The target is a hemerythrin-like domain-containing protein from Alphaproteobacteria, and the binder is a 66-residue minibinder.

Target sequence: MRISNTNSLRPTQGPGDARGKGPAMKDLPETDVPQETGALIDHILTRYHEMHREDLASLVLLADRVERVHADDPEAPTGLAAAIRTLAGEMEDHMMKEEMILFPAMRAGGGPGIEHPIAVMRADHDDHAENIALIRRLTCDLTPPEHACGSWRSLYGGLTTLFDDLGAHIALENNVLFPRFEQA

Starting design: QLSEEEKEKQREKKKDGYRDTLSVLRRRLKRVEKAIEKGEDTEKARKKREEIKVWIKFIEEQLKEL

The predicted pose of the binder on its target:
Amino acid sequence: MRISNTNSLRPTQGPGDARGKGPAMKDLPETDVPQETGALIDHILTRYHEMHREDLASLVLLADRVERVHADDPEAPTGLAAAIRTLAGEMEDHMMKEEMILFPAMRAGGGPGIEHPIAVMRADHDDHAENIALIRRLTCDLTPPEHACGSWRSLYGGLTTLFDDLGAHIALENNVLFPRFEQA
Amino acid sequence: QLSEEEKEKQREKKKDGYRDTLSVLRRRLKRVEKAIEKGEDTEKARKKREEIKVWIKFIEEQLKEL
């Protein structure tokens, strides 16, 4: 029953420990992840790349609607749709490099110099974190105001799910997939 | 188990994919270099230029292995 940020009444192992681990590590037990590299790549493509594209497209439209409907609300997340578009564009560029270049090479066992493209991918992941931080600032850490309508709440809920998924996705690549090719 | 004809077809498909990607990347590199030359010489643009070179070099190496 431990709910992050609920209060400090819980035992001392509370939010501090949860905050130190990051969402991706908590959300993806190692035993549920395919071990073979090709299957792991297939999992990443279907569970994350496909889902991210769908979610981002939907969330951009919903953000545009929320900003338009609530243009006169001082708590409206002005600039959110633009921030989501920036994230979506950067993620599409990132995923295309993985899908068209990096993952095919990894399925074939890697190749000379693969650590350099991997370093580029790790840097992209850091850039995603910056975009996420901006969106959290625009949305008061994805906390809708008490008076928020259903669309507004759905937008922030969808962003929460997307960010949890993205965290798990990045952790899987950074901590499981990429290390297989950096240690050769 | 794939026949030799099927293996060769798969290899040629990989090469074609890499060649297509390489062509796209070379065009993007030209665009970024032209933008820098015309005064859009920002840190972000320079980073994109060097990133594209990383991908081009890697693909060229993959093609040599195929």

Every structure here is modelled, and every verdict on binding is a computed forecast that no experiment has checked.

## Gln62 to Met

Gln62 sits near the end of the binder's second helix, where it only grazes the target's Ala105, Gly110 and Gly111. What would you expect a swap to Met to do to the strength of binding, if anything?

Probably strengthen it: the new design is predicted to be better, and the swap is carried forward. Met62 now rests against Ala105, while the binder's Phe58 and Glu65 pick up Gly111 and Pro112. A likely reason is that a greasy side chain suits this largely nonpolar patch better than a polar amide.

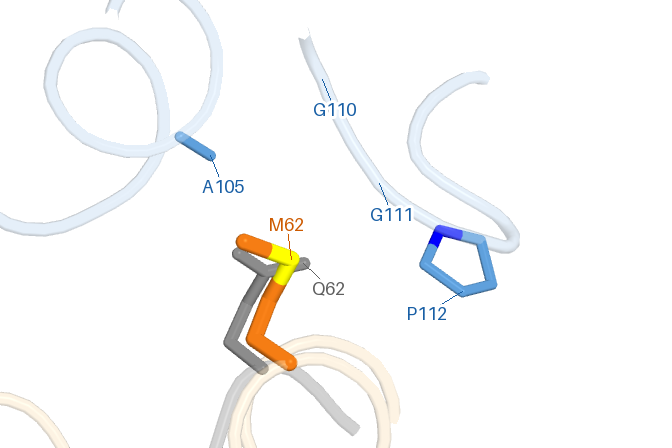
Gln62 to Met, with the old side chain in gray, the new one in orange and the target's Ala105, Gly110, Gly111 and Pro112 in blue. Dashes in these pictures mark polar contacts in a single prediction; some don't hold up in repeat predictions, and the text doesn't count them.

## Phe58 to Ser with Glu65 to Asp

Phe58, on helix 2, is in contact with the target's Ile101, Ala105, Gly111, Gly113, Ile114 and Pro117. Glu65, further along, lies against Pro112. True or false: relative to the best design so far, this pair of swaps would favor binding to the target?

False; it is predicted to disfavor binding, and by a large margin. The model settles on no reliable pose, so there are no new contacts to read. Ser is small and polar, and probably can't fill the space of an aromatic ring, though the pair doesn't show how much Asp65 contributes.

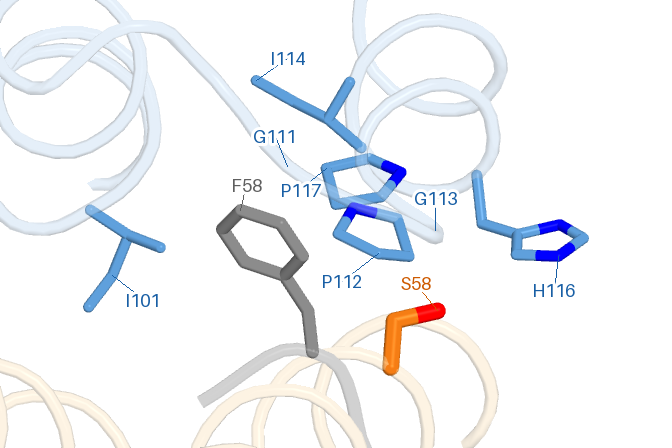
Phe58 to Ser, beside the target's Ile101, Gly111, Pro112, Gly113, Ile114, His116 and Pro117.

## Glu51 to Lys with Phe58 to Ile

Glu51, on helix 2, pairs with the target's Lys97 and touches Val120, but sits close to two like charges, Asp93 and Asp124. Phe58 still fills its nonpolar patch. Do these two swaps together bring about stronger predicted binding than that of the best design so far?

No, predicted binding weakens greatly, and again no trustworthy pose emerges. Lys51 would bring a positive charge near Lys97, and Ile58 is smaller than Phe. Either could plausibly hurt, and the pair can't say which does.

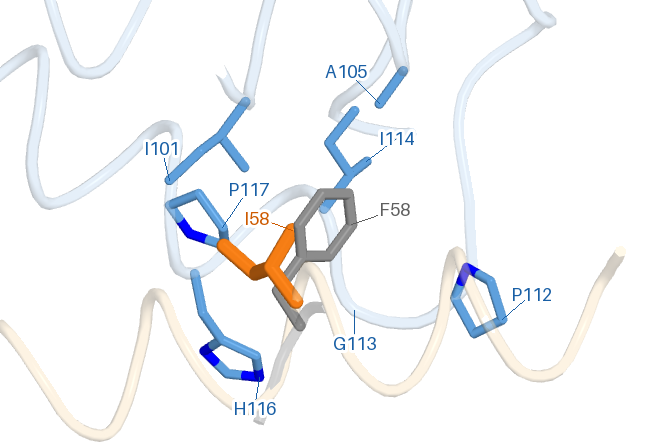
Phe58 to Ile, with the variant laid onto the earlier design's pose, near the target's Ile101, Ala105, Pro112, Gly113, Ile114, His116 and Pro117.

## Ile59 to Tyr

Ile59, next to Phe58 on helix 2, touches a single target residue, Ile101. Does a swap to Tyr give the target a stronger partner than the best design so far?

No, a much weaker one, by prediction. Tyr59 keeps Ile101 and even adds a hydrogen bond to its backbone. Elsewhere, though, the binder's Thr21 loses Ile101, and Arg28 and Lys48 both lose their salt bridges with the target's Asp93. The bulkier ring may push the first helix out of place.

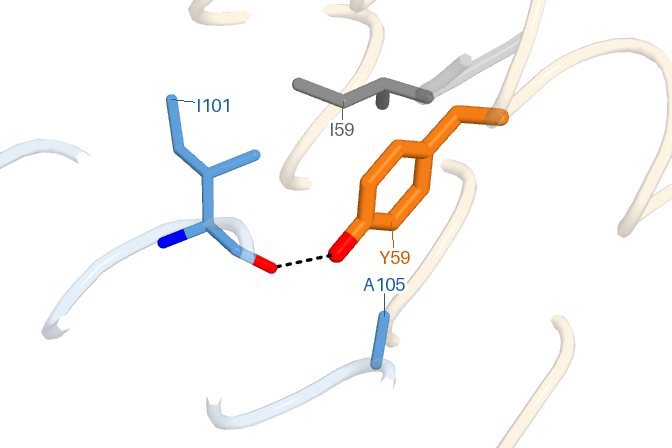
Ile59 to Tyr, with the target's Ile101 and Ala105.

## Trp55 to Met

Trp55, in the middle of helix 2, covers a broad stretch of the target: Lys97, Ile101, Leu102, Pro117, Val120 and Met121. Is predicted binding gained or reduced with a swap to Met?

Neither; it's predicted to stay about the same, and Trp is kept. Met55 still reaches Lys97, Ile101, Pro117 and Val120. On helix 1, Val24 and Leu25 pick up the target's Met100 and Ile101, while Phe58 lets go of Gly111. Met is long and nonpolar, which may be enough here.

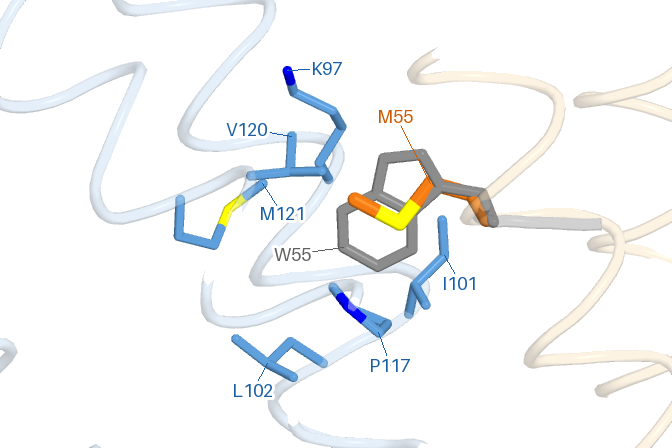
Trp55 to Met, with the target's Lys97, Ile101, Leu102, Pro117, Val120 and Met121.

## Val54 to Trp

Val54, beside Trp55 on helix 2, nestles against the target's His116, Pro117 and Val120. How would you characterise the expected binding outcome of a swap to Trp?

Impaired binding, severely so in the predictions. The model gives no dependable pose, so its contacts can't explain the result. Sheer size is the likely problem: Trp is far larger than Val, and the space here may be tight.

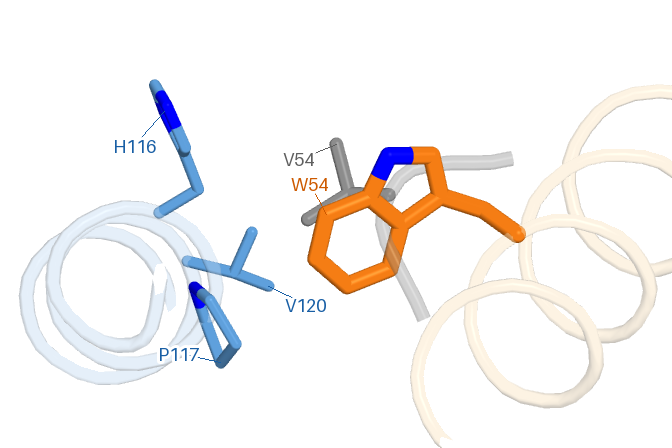
Val54 to Trp, near the target's His116, Pro117 and Val120.

## Phe58 to Met

Phe58 now changes alone, starting from its contacts with Ile101, Ala105, Gly111, Gly113, Ile114 and Pro117. What would you expect Met to do to the strength of binding here, if anything?

Probably weaken it; the design is predicted to be plainly worse. Met58 holds only Ile101, Ile114 and Pro117. The binder's Met62 gains Pro104, but Glu65 loses Pro112. Met is nonpolar too, so what seems to be missing is the breadth of the aromatic ring.

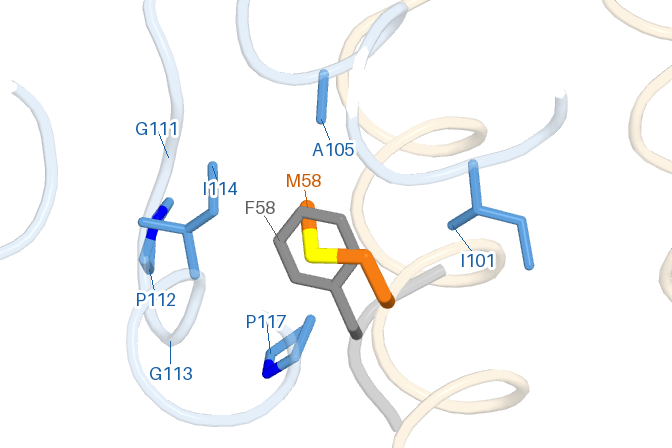
Phe58 to Met, with the target's Ile101, Ala105, Gly111, Pro112, Gly113, Ile114 and Pro117.

## Trp55 to Ile

Trp55 and its six target contacts are back in place. True or false: relative to the best design so far, a swap to Ile would favor binding to the target?

False; the predictions say it would disfavor binding. Ile55 touches only Lys97 and Ile101. Phe58 and Met62 also lose Gly111 and Ala105, and a new salt bridge between the binder's Lys44 and the target's Glu90 doesn't make up the difference. Ile's short, branched side chain probably covers too little here.

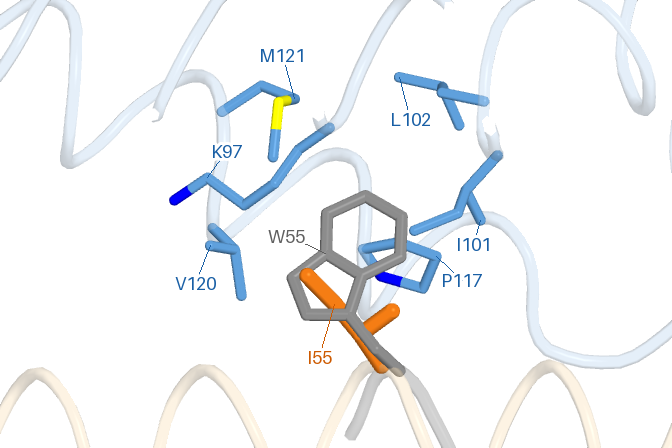
Trp55 to Ile, with the target's Lys97, Ile101, Leu102, Pro117, Val120 and Met121.

## Glu61 to Leu

Glu61, on helix 2, has only a light brush with the target's Pro112, in a loop. Does a swap to Leu bring about stronger predicted binding than that of the best design so far?

No; predicted binding roughly matches it, so Glu stays. Leu61 does settle more firmly against Pro112, but one extra nonpolar contact at this spot seems to be worth little.

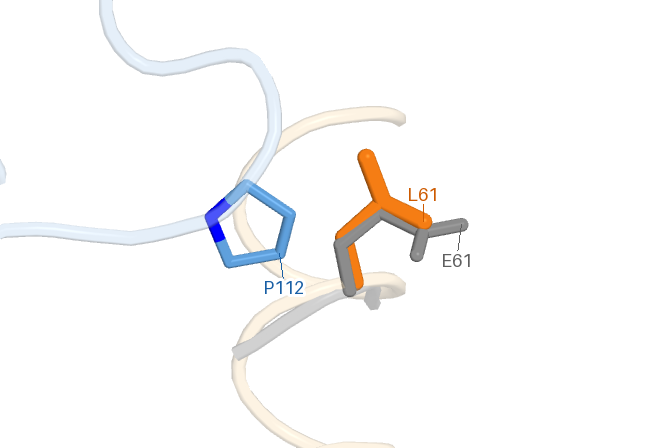
Glu61 to Leu, with the target's Pro112.

## Tyr18 to Val with Glu51 to Leu

Tyr18, on helix 1, just reaches the target's Ala105. Glu51 has its salt bridge with Lys97, its contact with Val120, and its two acidic neighbors, Asp93 and Asp124. Does this pair of swaps give the target a stronger partner than the best design so far?

No, a far weaker one is predicted, with no reliable pose to examine. Leu51 would give up the charge that pairs with Lys97, which may matter, but the two swaps can't be separated.

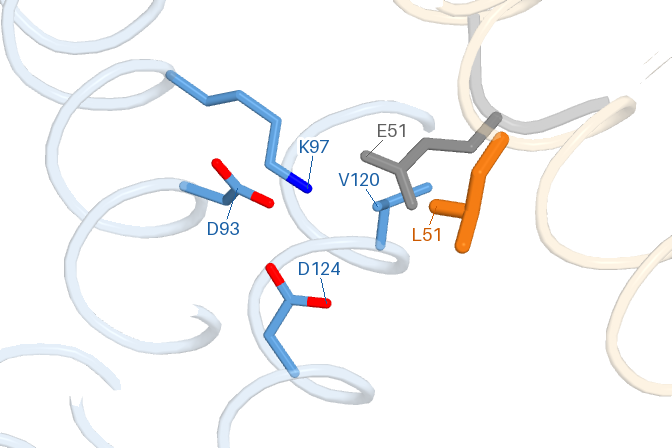
Glu51 to Leu, with the target's Asp93, Lys97, Val120 and Asp124.

## Trp55 to Leu

Trp55 again starts with its wide footprint, from Lys97 to Met121. Is predicted binding gained or reduced with Leu?

Neither; it's expected to be about unchanged, and Trp remains. Leu55 keeps Lys97, Ile101 and Pro117. Val24 and Leu25 gain Met100 and Ile101, and Lys44 pairs with Glu90, while Phe58 loses Gly111. Unlike Ile, Leu still reaches Pro117, which may help account for the milder result.

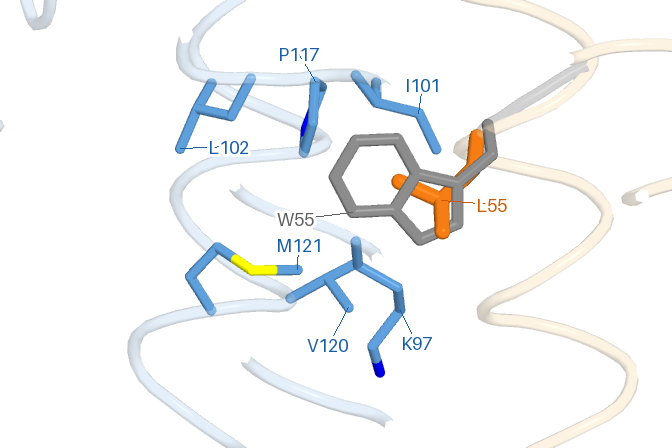
Trp55 to Leu, with the target's Lys97, Ile101, Leu102, Pro117, Val120 and Met121.

## Tyr18 to Lys with Arg28 to Gly

Both residues are on helix 1. Tyr18 grazes Ala105, and Arg28 forms a salt bridge with the target's Asp93. How would you characterise the expected binding outcome of swapping both?

Roughly unchanged binding, by prediction, and neither swap is kept. Neither new residue holds a lasting contact with the target. The salt bridge may add little overall, perhaps because water competes for both charges.

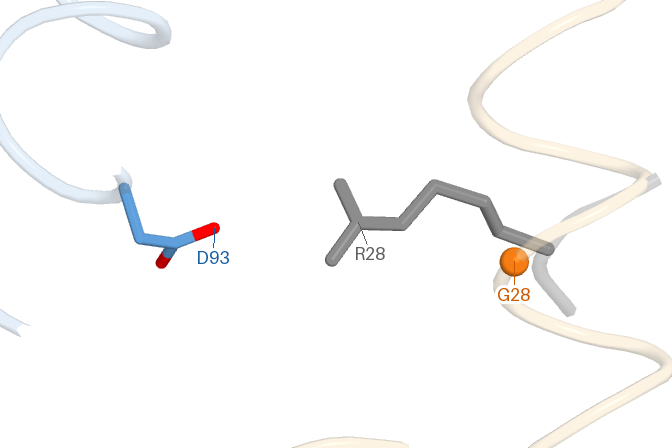
Arg28 to Gly, with the target's Asp93.

## Lys48 to Leu

Lys48, on helix 2, pairs with the target's Asp93 but also sits near a like charge, Lys97. What would you expect Leu to do to the strength of binding, if anything?

Probably nothing much: the prediction is about even, and Lys stays. Leu48 makes no steady contact with the target. Losing an attraction and a repulsion together may roughly cancel out.

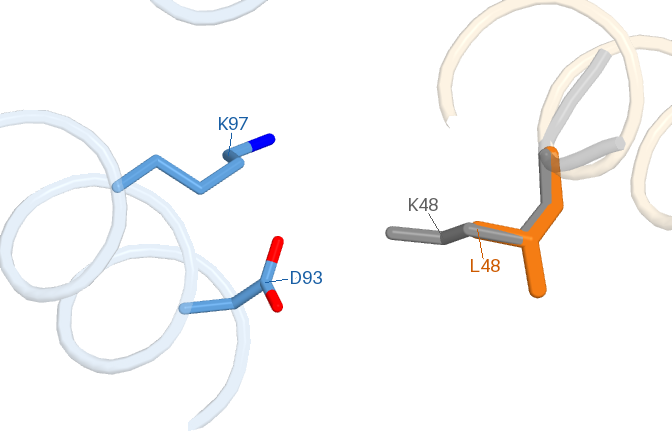
Lys48 to Leu, with the target's Asp93 and Lys97.

## Trp55 to Phe with Met62 to Gln

Trp55 has its six contacts, and Met62 lies on Ala105. True or false: relative to the best design so far, these two swaps would favor binding to the target?

False; binding is predicted to be more or less unaffected, so neither is adopted. Phe55 keeps every contact except Leu102, and Gln62 forms a hydrogen bond to the backbone of Pro112. Phe is a fair stand-in for Trp, being aromatic too. Restoring Gln62 costs nothing visible in this pairing, which tempers the case for Met62.

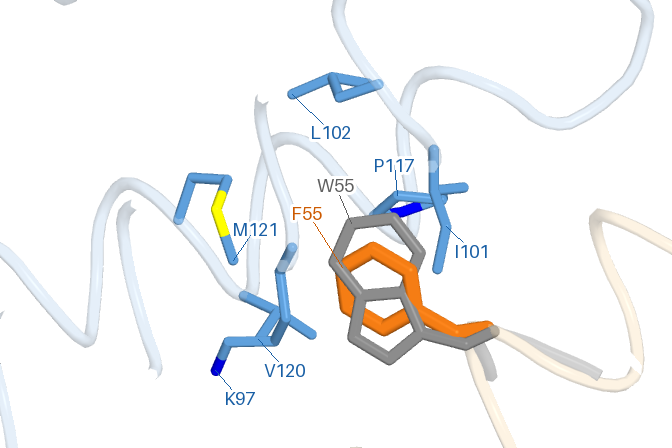
Trp55 to Phe, with the target's Lys97, Ile101, Leu102, Pro117, Val120 and Met121.

## Lys14 to Leu with Glu51 to Asp

Lys14, on helix 1, skims the target's Ala108. Glu51 has Lys97 and Val120 as partners, and Asp93 and Asp124 as like-charged neighbors. Do these swaps together bring about stronger predicted binding than that of the best design so far?

Yes, stronger binding is predicted, and both swaps are carried forward. Leu14 lightly meets Pro104 and Ala108. Asp51 keeps Val120 and stays near Asp124, but gives up Lys97 and is clear of Asp93. Tyr18 now touches Ile101 and hydrogen-bonds to the backbones of Ile101 and Ala105, while Lys48 loses its contacts. The shorter acid may ease some repulsion, but the credit can't be divided.

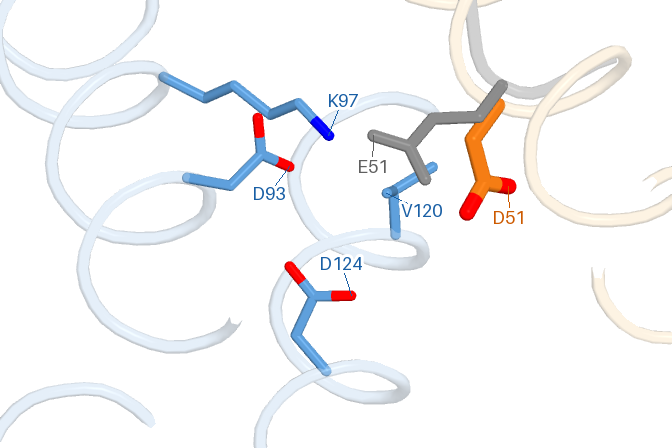
Glu51 to Asp, with the target's Asp93, Lys97, Val120 and Asp124.

## Glu61 to Ile

Glu61 still only skirts Pro112 in the updated design. Does Ile give the target a stronger partner than the best design so far?

No, a roughly equivalent one is predicted, and Glu stays. Ile61 sits more closely on Pro112, but Phe58 loses Gly111. As with Leu, a nonpolar side chain here seems to bring no real advantage.

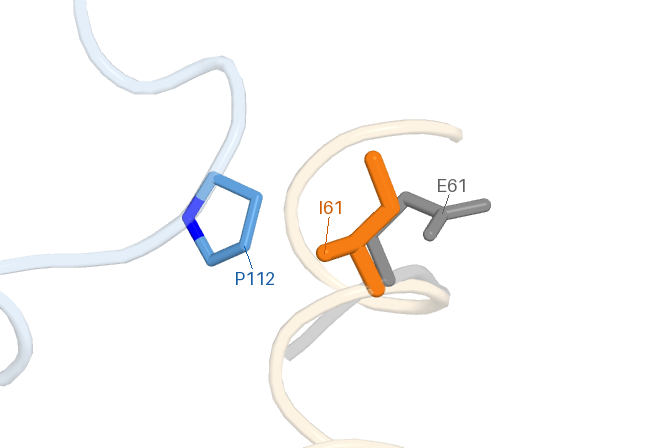
Glu61 to Ile, with the target's Pro112.

## Trp55 to Met with Glu65 to Met

Trp55 spans its usual six residues, and Glu65 rests on Pro112. Is predicted binding gained or reduced when both become Met?

Neither; it's predicted to hold about level, and both originals stay. Met55 keeps Lys97, Ile101, Pro117 and Val120, and Met65 keeps Pro112. With most contacts preserved, an even result is unsurprising.

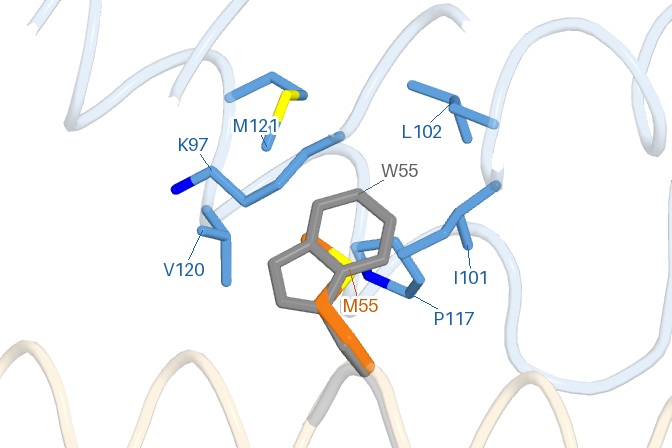
Trp55 to Met, with the target's Lys97, Ile101, Leu102, Pro117, Val120 and Met121.

## Phe58 to Thr

Phe58 keeps its full set of contacts, from Ile101 to Pro117. How would you characterise the expected binding outcome of a swap to Thr?

Badly impaired binding, according to the predictions. Thr58 touches only Pro117. It is small and partly polar, so it probably leaves much of the nonpolar patch uncovered.

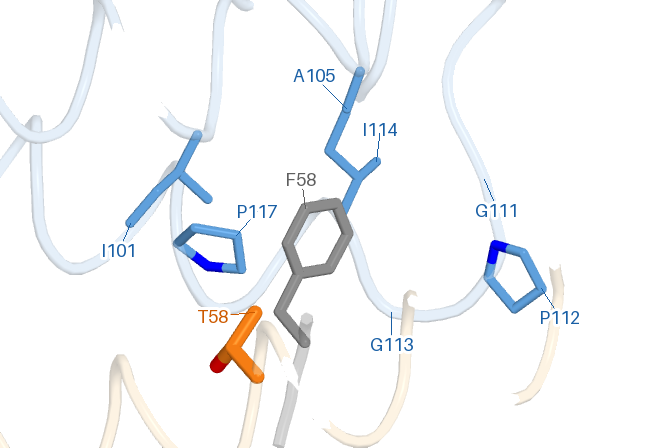
Phe58 to Thr, with the target's Ile101, Ala105, Gly111, Pro112, Gly113, Ile114 and Pro117.

## What this target wants from a binder

The best design overall carries Lys14 to Leu, Glu51 to Asp and Gln62 to Met, and is predicted to be far better than the start.

Final design: QLSEEEKEKQREKLKDGYRDTLSVLRRRLKRVEKAIEKGEDTEKARKKREDIKVWIKFIEEMLKEL

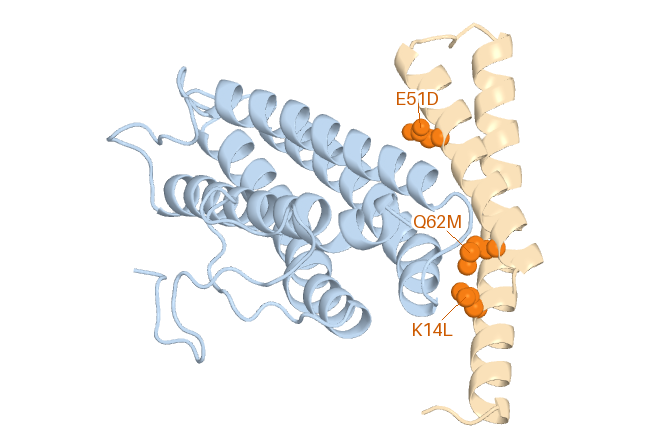
The whole final complex, with the target in pale blue, the binder in pale orange and the side chains that differ from the start as orange spheres.

The predictions favor a nonpolar face on helix 2. Phe58 is its clearest anchor: Met is worse and Thr far worse, and Ser and Ile fail badly in company with other swaps. Position 55 wants a sizeable nonpolar side chain and is more forgiving, since Met and Leu hold level with Trp, as does Phe in a pair, while Ile falls short. Positions 54 and 59 favor the modest Val and Ile; avoid Trp at the first and Tyr at the second.

At position 62, Met beats Gln when tested alone, though the later paired reversal leaves some doubt. At position 51, a short acid looks promising alongside Leu14, while Lys and Leu each appear in pairs that fail. Tyr18 makes useful-looking contacts in the final model, but its own worth is untested there.

Extra grease at position 61 gains nothing, and the salt bridges from Arg28 and Lys48 to Asp93 look dispensable in the designs where they were removed. The predictions favor covering the patch around Ile101, Ala105, Ile114 and Pro117 well before adding charges at the edge.